# Design review: a minibinder against a BetR domain-containing protein

A tryptophan stands out at the binding site of this target, a BetR domain-containing protein from Streptomycetaceae. Its broad ring projects from a helix, amid valine, proline and leucine side chains. The structures and binding outcomes below were all computed, not measured in the lab.

Target sequence: MTDRDDSVEVRLRGVIKEVLSLTCETHTDLGRALGMPGRLVARRQAGTTQWSVPELGQLAGHWNIPPWCLLSDLPDVLLALPEKRVAELRGAKGHQPVHFKPPTPVAA

Starting binder, 87 residues: SAEEIIEEMRKDLQVLFGDVLSEEEISKLLEDAIKAMVEEGEEEAFYNYLKKELEGKNPPELLSALKVIVVNMGGQIEEVFKILKAQ

Here is the predicted structure of the unmutated complex.
Amino acid sequence: MTDRDDSVEVRLRGVIKEVLSLTCETHTDLGRALGMPGRLVARRQAGTTQWSVPELGQLAGHWNIPPWCLLSDLPDVLLALPEKRVAELRGAKGHQPVHFKPPTPVAA
Amino acid sequence: SAEEIIEEMRKDLQVLFGDVLSEEEISKLLEDAIKAMVEEGEEEAFYNYLKKELEGKNPPELLSALKVIVVNMGGQIEEVFKILKAQ
Repeated sequence: MTDRDDSVEVRLRGVIKEVLSLTCETHTDLGRALGMPGRLVARRQAGTTQWSVPELGQLAGHWNIPPWCLLSDLPDVLLALPEKRVAELRGAKGHQPVHFKPPTPVAA
Repeated sequence: SAEEIIEEMRKDLQVLFGDVLSEEEISKLLEDAIKAMVEEGEEEAFYNYLKKELEGKNPPELLSALKVIVVNMGGQIEEVFKILKAQ
């Protein structure tokens, strides 16, 4: 018998965190794309609330990856993530009026 | 109810695999996998049916993703099995 596997949930949140780092999206930015306030994104990333399957579909569509990839290991997700999409999202950050720190540099 | 759980499972499968499987294919696979599980009296038969039906017809990546999804649905599969077996 398998309960909702906590390691799957932890891996999913880790994948989302890493992609957000690459795209330079904040929880508020992602929330806008998903139609929810950034605080609700933060609750999911903190583990207080789970990401639902419909929300995973929205995330995948937002990042132009197949939905099932979000449940894969991080290296596989990063290979599926289109560099063009990442560049688009990072470019949008650079054109927004910002009052905060510059985006964090992408790790190789 | 079993019907409510099955419908939730069907909707989730549609979200995750709707680009590669039609709504009818998803419904039939789910229905037949549940039938196999009940007829064989083993939860594992659900997974084995899906694996058998998708193997060779679909990319290996889809089978790997399906395994992850079935693990995520494990509690739902178990609950449906218990309900239907009690009938």

At the start, that tryptophan, Trp68, lay against the binder's Phe17 and Ala65. From binder helix 1, Asp12, Val15 and Leu16 gathered around target Val53, with Leu16 also reaching Pro67. From binder helix 4, Val68 and Ile69 rested on target Leu71.

## Step 1: V15I/K67F

The changes V15I/K67F were made, and predicted binding stayed about the same. In helix 1, Ile15 kept the valine's contact with target Val53 and extended to Pro54. Position 67, in helix 4, had no lasting target contact as either lysine or phenylalanine. Elsewhere, binder Asn72 met target Val8, but binder Val68 left target Leu71, and binder Glu61 approached the like charge of target Asp76. These shifts may have cancelled out. The start remained the running best.

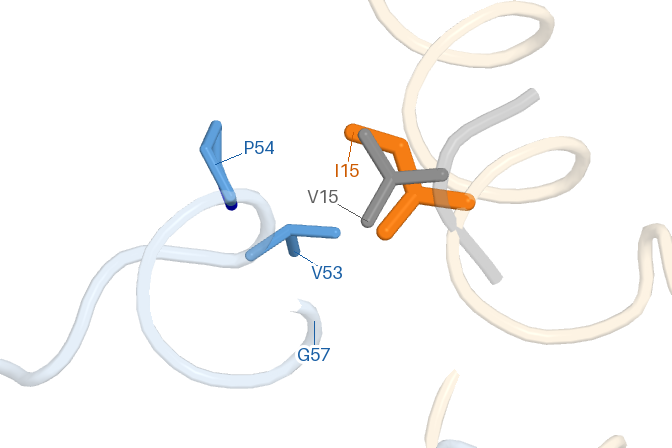
V15I beside target Val53, Pro54 and Gly57, with the old side chain gray, the new one orange and target residues blue. In every panel, a dashed line is a polar contact in that particular model; a bond that most other predictions lack is treated as absent in the text.

## Step 2: L16F/E78F

The predicted interface for L16F/E78F was worse than that of the running best. Binder Leu16 had touched target Val53 and Pro67, whereas Glu78, in helix 4, had no regular partner on the target. With both turned aromatic, the binder could not be placed reliably, so contacts offered no explanation. The pair was dropped.

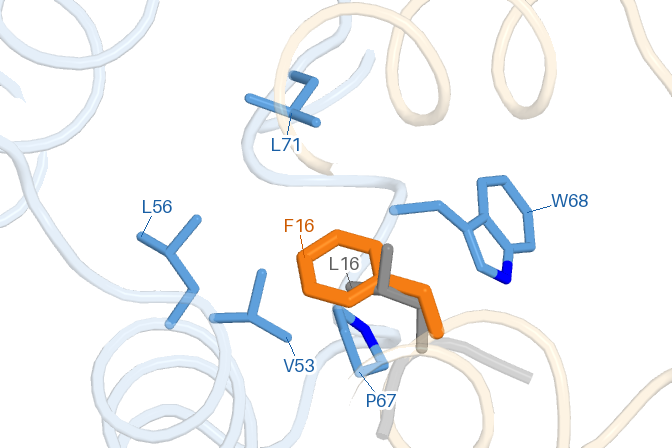
L16F with target Val53, Leu56, Pro67, Trp68 and Leu71.

## Step 3: V15L/E78M

When V15L/E78M was introduced, modelled binding weakened. Leucine lengthened a side chain that had rested on target Val53, and methionine removed a charge outside the contact surface. No dependable pose emerged to show which mattered, and neither was kept.

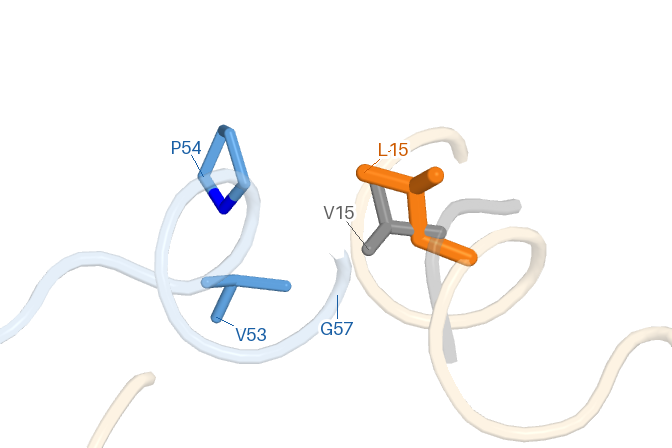
V15L near target Val53, Pro54 and Gly57.

## Step 4: G74H

With G74H, binding was expected to be poorer. Gly74, in binder helix 4, had made no consistent contact with the target, and the variant's placement was uncertain. Glycine tolerates tight spaces and backbone angles that histidine may not, though this was only a possible cause. Glycine stayed.

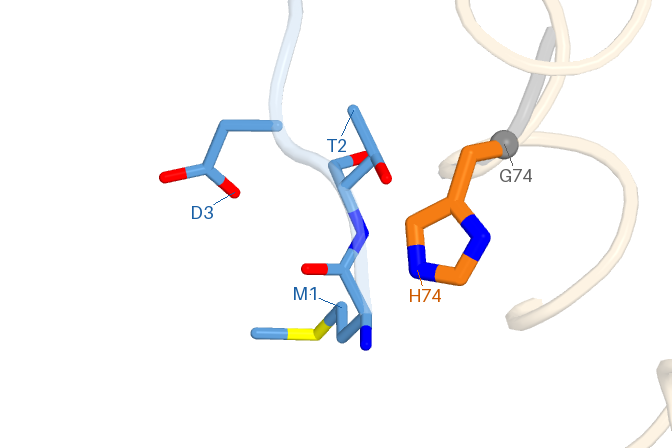
G74H laid onto the earlier design's pose, with target Met1, Thr2 and Asp3.

## Step 5: D12E/L16P

The binder received D12E/L16P, and the computed outcome was a decline. Both original residues had leaned on target Val53, and Leu16 on Pro67 too, but the variant had no trustworthy pose. Proline lacks the backbone NH that a helix uses for hydrogen bonding, so it plausibly disturbed helix 1, although the longer acid at position 12 could have contributed. Both were discarded.

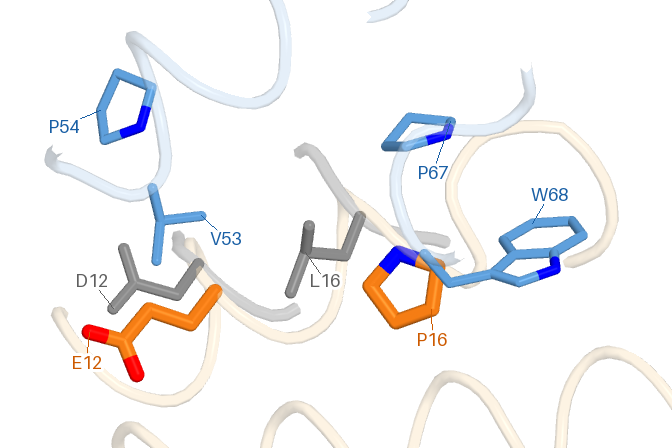
D12E/L16P laid onto the earlier design's pose, with target Val53, Pro54, Pro67 and Trp68.

## Step 6: V68Y/E78Q

The modelled interface for V68Y/E78Q was about equal to that of the running best. In helix 4, a bulky tyrosine replaced the valine that had touched target Leu71, while glutamine neutralized position 78. The variant's docking was unresolved, so the tie gave no evidence that the ring fitted. The start was retained.

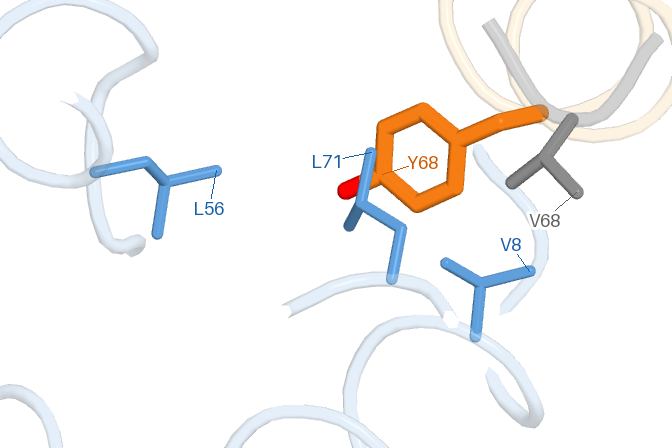
V68Y laid onto the earlier design's pose, with target Val8, Leu56 and Leu71.

## Step 7: V68S/N72L

When V68S/N72L was introduced, predicted binding improved greatly. Binder Asn72 had only grazed target Arg4 and Glu9, whereas Leu72 settled against target Val8 and Leu71, a nonpolar pair well suited to leucine. One turn earlier in helix 4, Ser68 kept the valine's contact with target Leu71 and added Val8. It also formed hydrogen bonds to target Arg11 and the backbone of Leu71, which a valine side chain cannot do.

Better hydrophobic coverage and the new polar bonds could both have helped, and their shares were not separated. This variant became the running best.

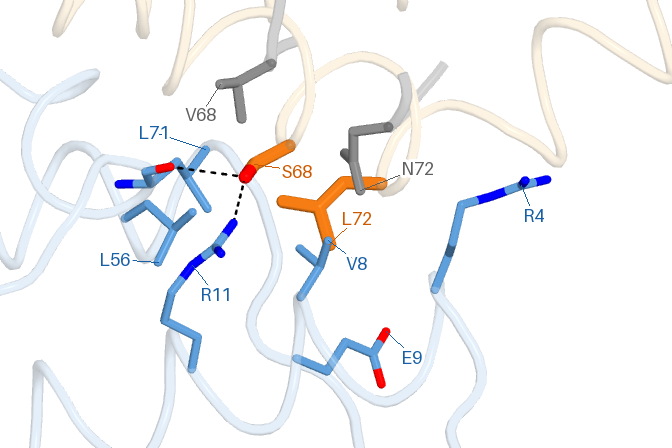
V68S/N72L with target Arg4, Val8, Glu9, Arg11 and Leu71.

## Step 8: D12S/A65K

With D12S/A65K, binding was predicted to be poorer. Ser12 stayed on target Val53, and Lys65, in helix 4, added target Ser72 to the alanine's contacts with Trp68 and Leu71. Binder Leu72 also reached target Val53 and made a backbone hydrogen bond to Gln50. However, binder Val15, Leu16 and Phe17 lost target Val53, Pro67 and Trp68, respectively. The loosening of helix 1 may have outweighed the gains along helix 4, and the pair was set aside.

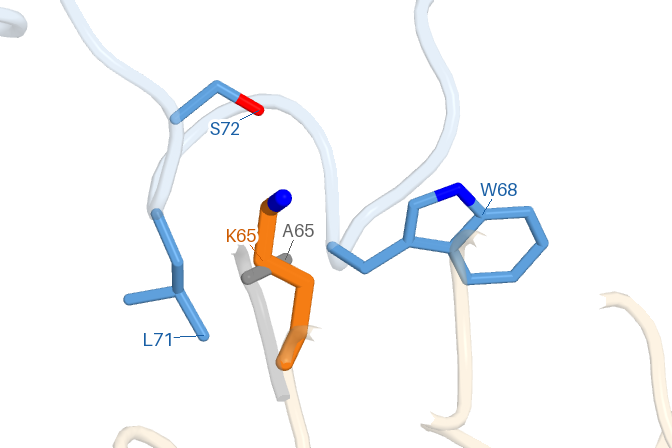
A65K beside target Trp68, Leu71 and Ser72.

## Step 9: D12F/D19I

The changes D12F/D19I were made, and predicted binding fell steeply. Binder Asp12 had lain against target Val53, while Asp19, in a loop, had brushed target Pro66 and Pro67. Hydrophobic replacements might seem to suit such neighbours, yet no reliable complex resulted. Crowding by the ring or the loss of two surface charges could have been responsible. Both aspartates stayed.

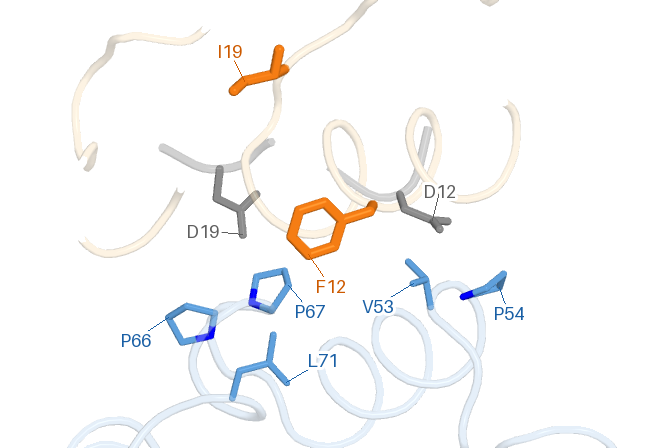
D12F/D19I with target Val53, Pro54, Pro66, Pro67 and Leu71.

## Step 10: A65M

The computed interface for A65M was worse than that of the running best. Methionine kept the alanine's contacts with target Trp68 and Leu71 and added Ser72. Nearby, though, binder Glu61 lost its backbone hydrogen bond to target Ser72 and its contact with Asp76, and binder Ser68 lost its bond to the backbone of target Leu71. The longer side chain may have nudged helix 4 away from these partners. It was not kept.

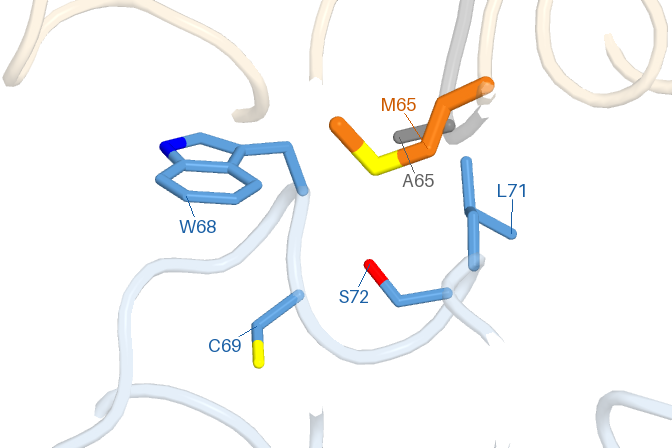
A65M with target Trp68, Cys69, Leu71 and Ser72.

## Step 11: L16F

When L16F was introduced alone, modelled binding improved. Phe16 held target Val53 and Pro67 as leucine had, and also reached Leu71, suggesting that the ring filled this nonpolar patch more completely. The gain came even though binder Phe17 left target Trp68 and binder Ser68 lost its bond to the backbone of target Leu71.

L16F was carried forward. Its poorer showing in step 2 could have reflected either the accompanying E78F or the absence of Ser68 and Leu72 from that binder.

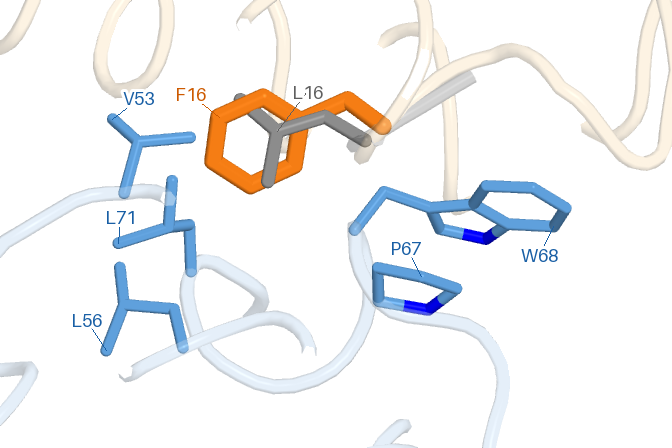
L16F among target Val53, Leu56, Pro67, Trp68 and Leu71.

## Step 12: E61N/S68V

With E61N/S68V, binding was expected to be far poorer. In helix 4, Glu61 had made a backbone hydrogen bond to target Ser72 and touched Asp76, while Ser68 had sat against target Val8 and Leu71. The variant could not be positioned with confidence. The original valine may no longer have fitted alongside binder Phe16 and Leu72, but E61N could equally have caused the loss. Neither was adopted.

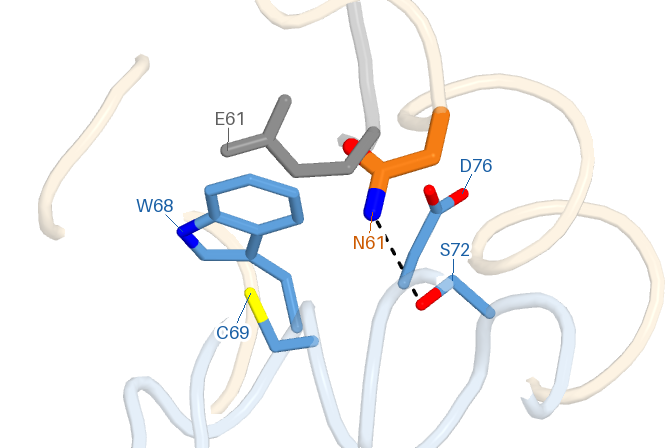
E61N near target Trp68, Cys69, Ser72 and Asp76.

## Step 13: R10K/L62Y

The binder received R10K/L62Y, and predicted binding declined. Position 10, in helix 1, had no persistent target contact before or after. Tyr62, in helix 4, met target Trp68 as leucine had. Binder Val20 lost that tryptophan while Phe16 gained it, and binder Val15 picked up target Pro67. This reshuffling did not clearly explain the decline, and the running best was unchanged.

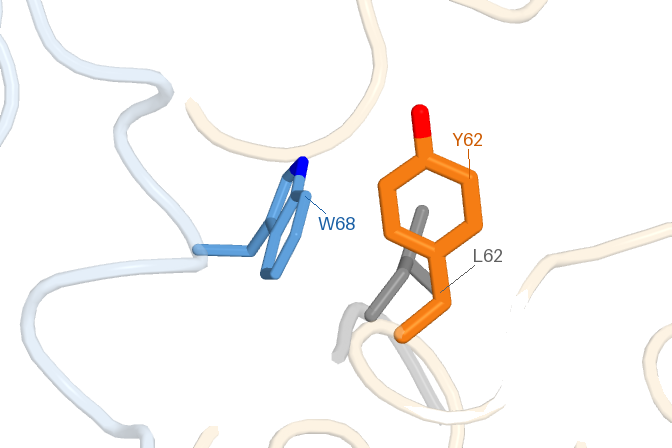
L62Y beside target Trp68.

## Step 14: V20F/A65K

The predicted interface for V20F/A65K was better than that of the running best. From its loop, Phe20 offered target Trp68 a broader, aromatic surface than valine had. Lys65 kept target Trp68 and Leu71 and added Ser72, and its long hydrocarbon stem would suit lying along a ring. Binder Val15, Phe16 and Leu72 gained target Pro67, Trp68 and Val53, respectively, while binder Ile69 lost target Leu71.

Both changes were carried forward. Longer residues at position 65 had accompanied declines in steps 8 and 10, which hinted that Phe20 mattered, but it was never tested alone.

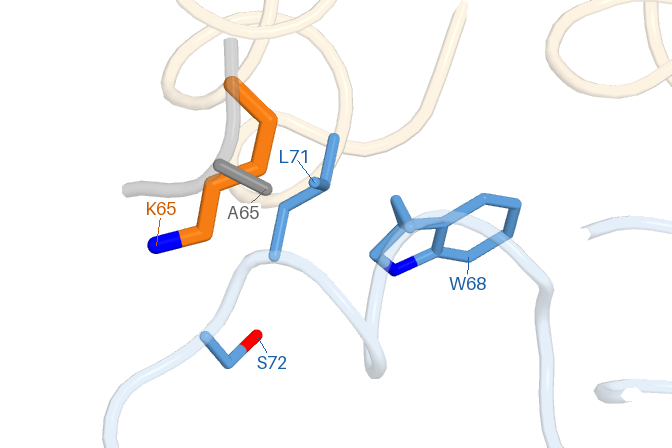
A65K with target Trp68, Leu71 and Ser72.

## Step 15: V15Y

When V15Y was introduced, computed binding weakened sharply. Binder Val15 had nestled against target Val53 and Pro67, and the tyrosine variant gave no credible pose. A large ring with a polar tip probably exceeded the room available at this part of helix 1. Valine stayed.

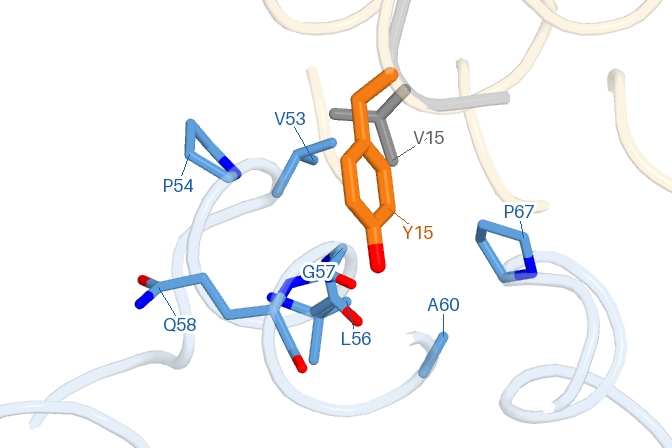
V15Y laid onto the earlier design's pose, with target Val53, Pro54, Gly57 and Pro67.

## Step 16: F16I/E61G

With F16I/E61G, binding was predicted to be much poorer. Binder Phe16 had spanned target Val53, Pro67, Trp68 and Leu71, but Ile16 reached only Val53. Binder Val15 also lost target Pro67, and binder Leu72 lost target Val53. Position 61 merely skimmed target Trp68 in either form. Removing the ring was the likelier cause, although glycine may also have destabilized helix 4. Both changes were dropped.

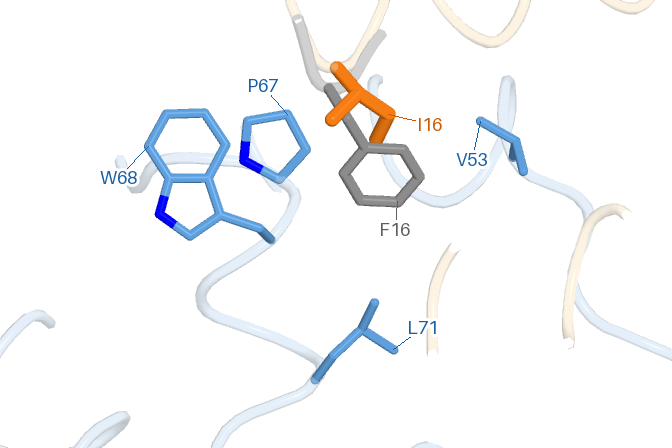
F16I with target Val53, Pro67, Trp68 and Leu71.

## Step 17: V71Q/L72I

The changes V71Q/L72I were made, and the modelled outcome was a decline. In helix 4, Val71 had touched target Asp5 and Val8, whereas the polar Gln71 kept only Val8. Ile72 retained target Val8 and Leu71 but missed Val53, perhaps because isoleucine branches closer to the backbone than leucine. Either loss could have mattered, and the pair was not kept.

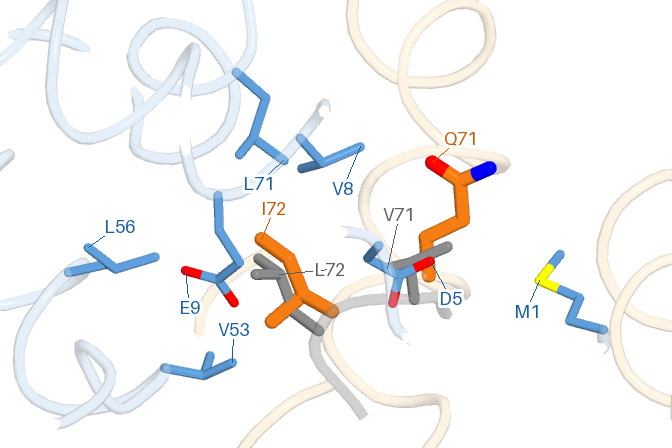
V71Q/L72I with target Asp5, Val8, Val53 and Leu71.

## The overall best design

The best design came from step 14 and carried L16F/V20F/A65K/V68S/N72L. Its predicted binding was far better than that of the start, and its interface was modelled with confidence.

Final sequence: SAEEIIEEMRKDLQVFFGDFLSEEEISKLLEDAIKAMVEEGEEEAFYNYLKKELEGKNPPELLSKLKSIVVLMGGQIEEVFKILKAQ

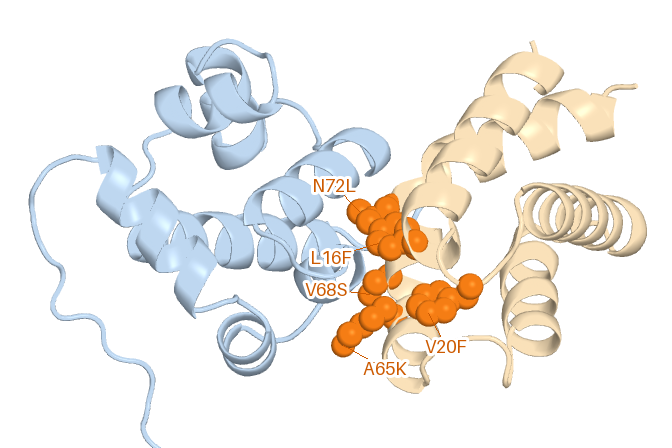
The whole final complex, with the target pale blue, the binder pale orange and side chains that differ from the start as orange spheres.

## What this target wants from a binder

The predictions favored nonpolar coverage of target Val8, Val53, Pro67, Trp68 and Leu71. Two binder residues tied that surface together: an aromatic Phe16, spanning Val53 to Trp68 and Leu71, and an aliphatic Leu72, linking Val8 with Val53 and Leu71. Binder Phe20, Pro59, Leu62 and Lys65 further surrounded the tryptophan, though the lysine was favored only in the company of Phe20. Compact side chains completed the interface, with binder Asp12 and Val15 on target Val53, and binder Ser68 and Val71 on target Val8.

Among single changes to the binder, the predictions disfavored tyrosine at 15, methionine at 65 and histidine at 74. On the less certain evidence of paired changes, they also argued against proline or isoleucine at 16, replacing Asp12, putting tyrosine at 62, restoring valine at 68, and altering Val71 and Leu72. They did not reward bulk in itself, since a larger side chain could add a contact of its own while its neighbours lost theirs.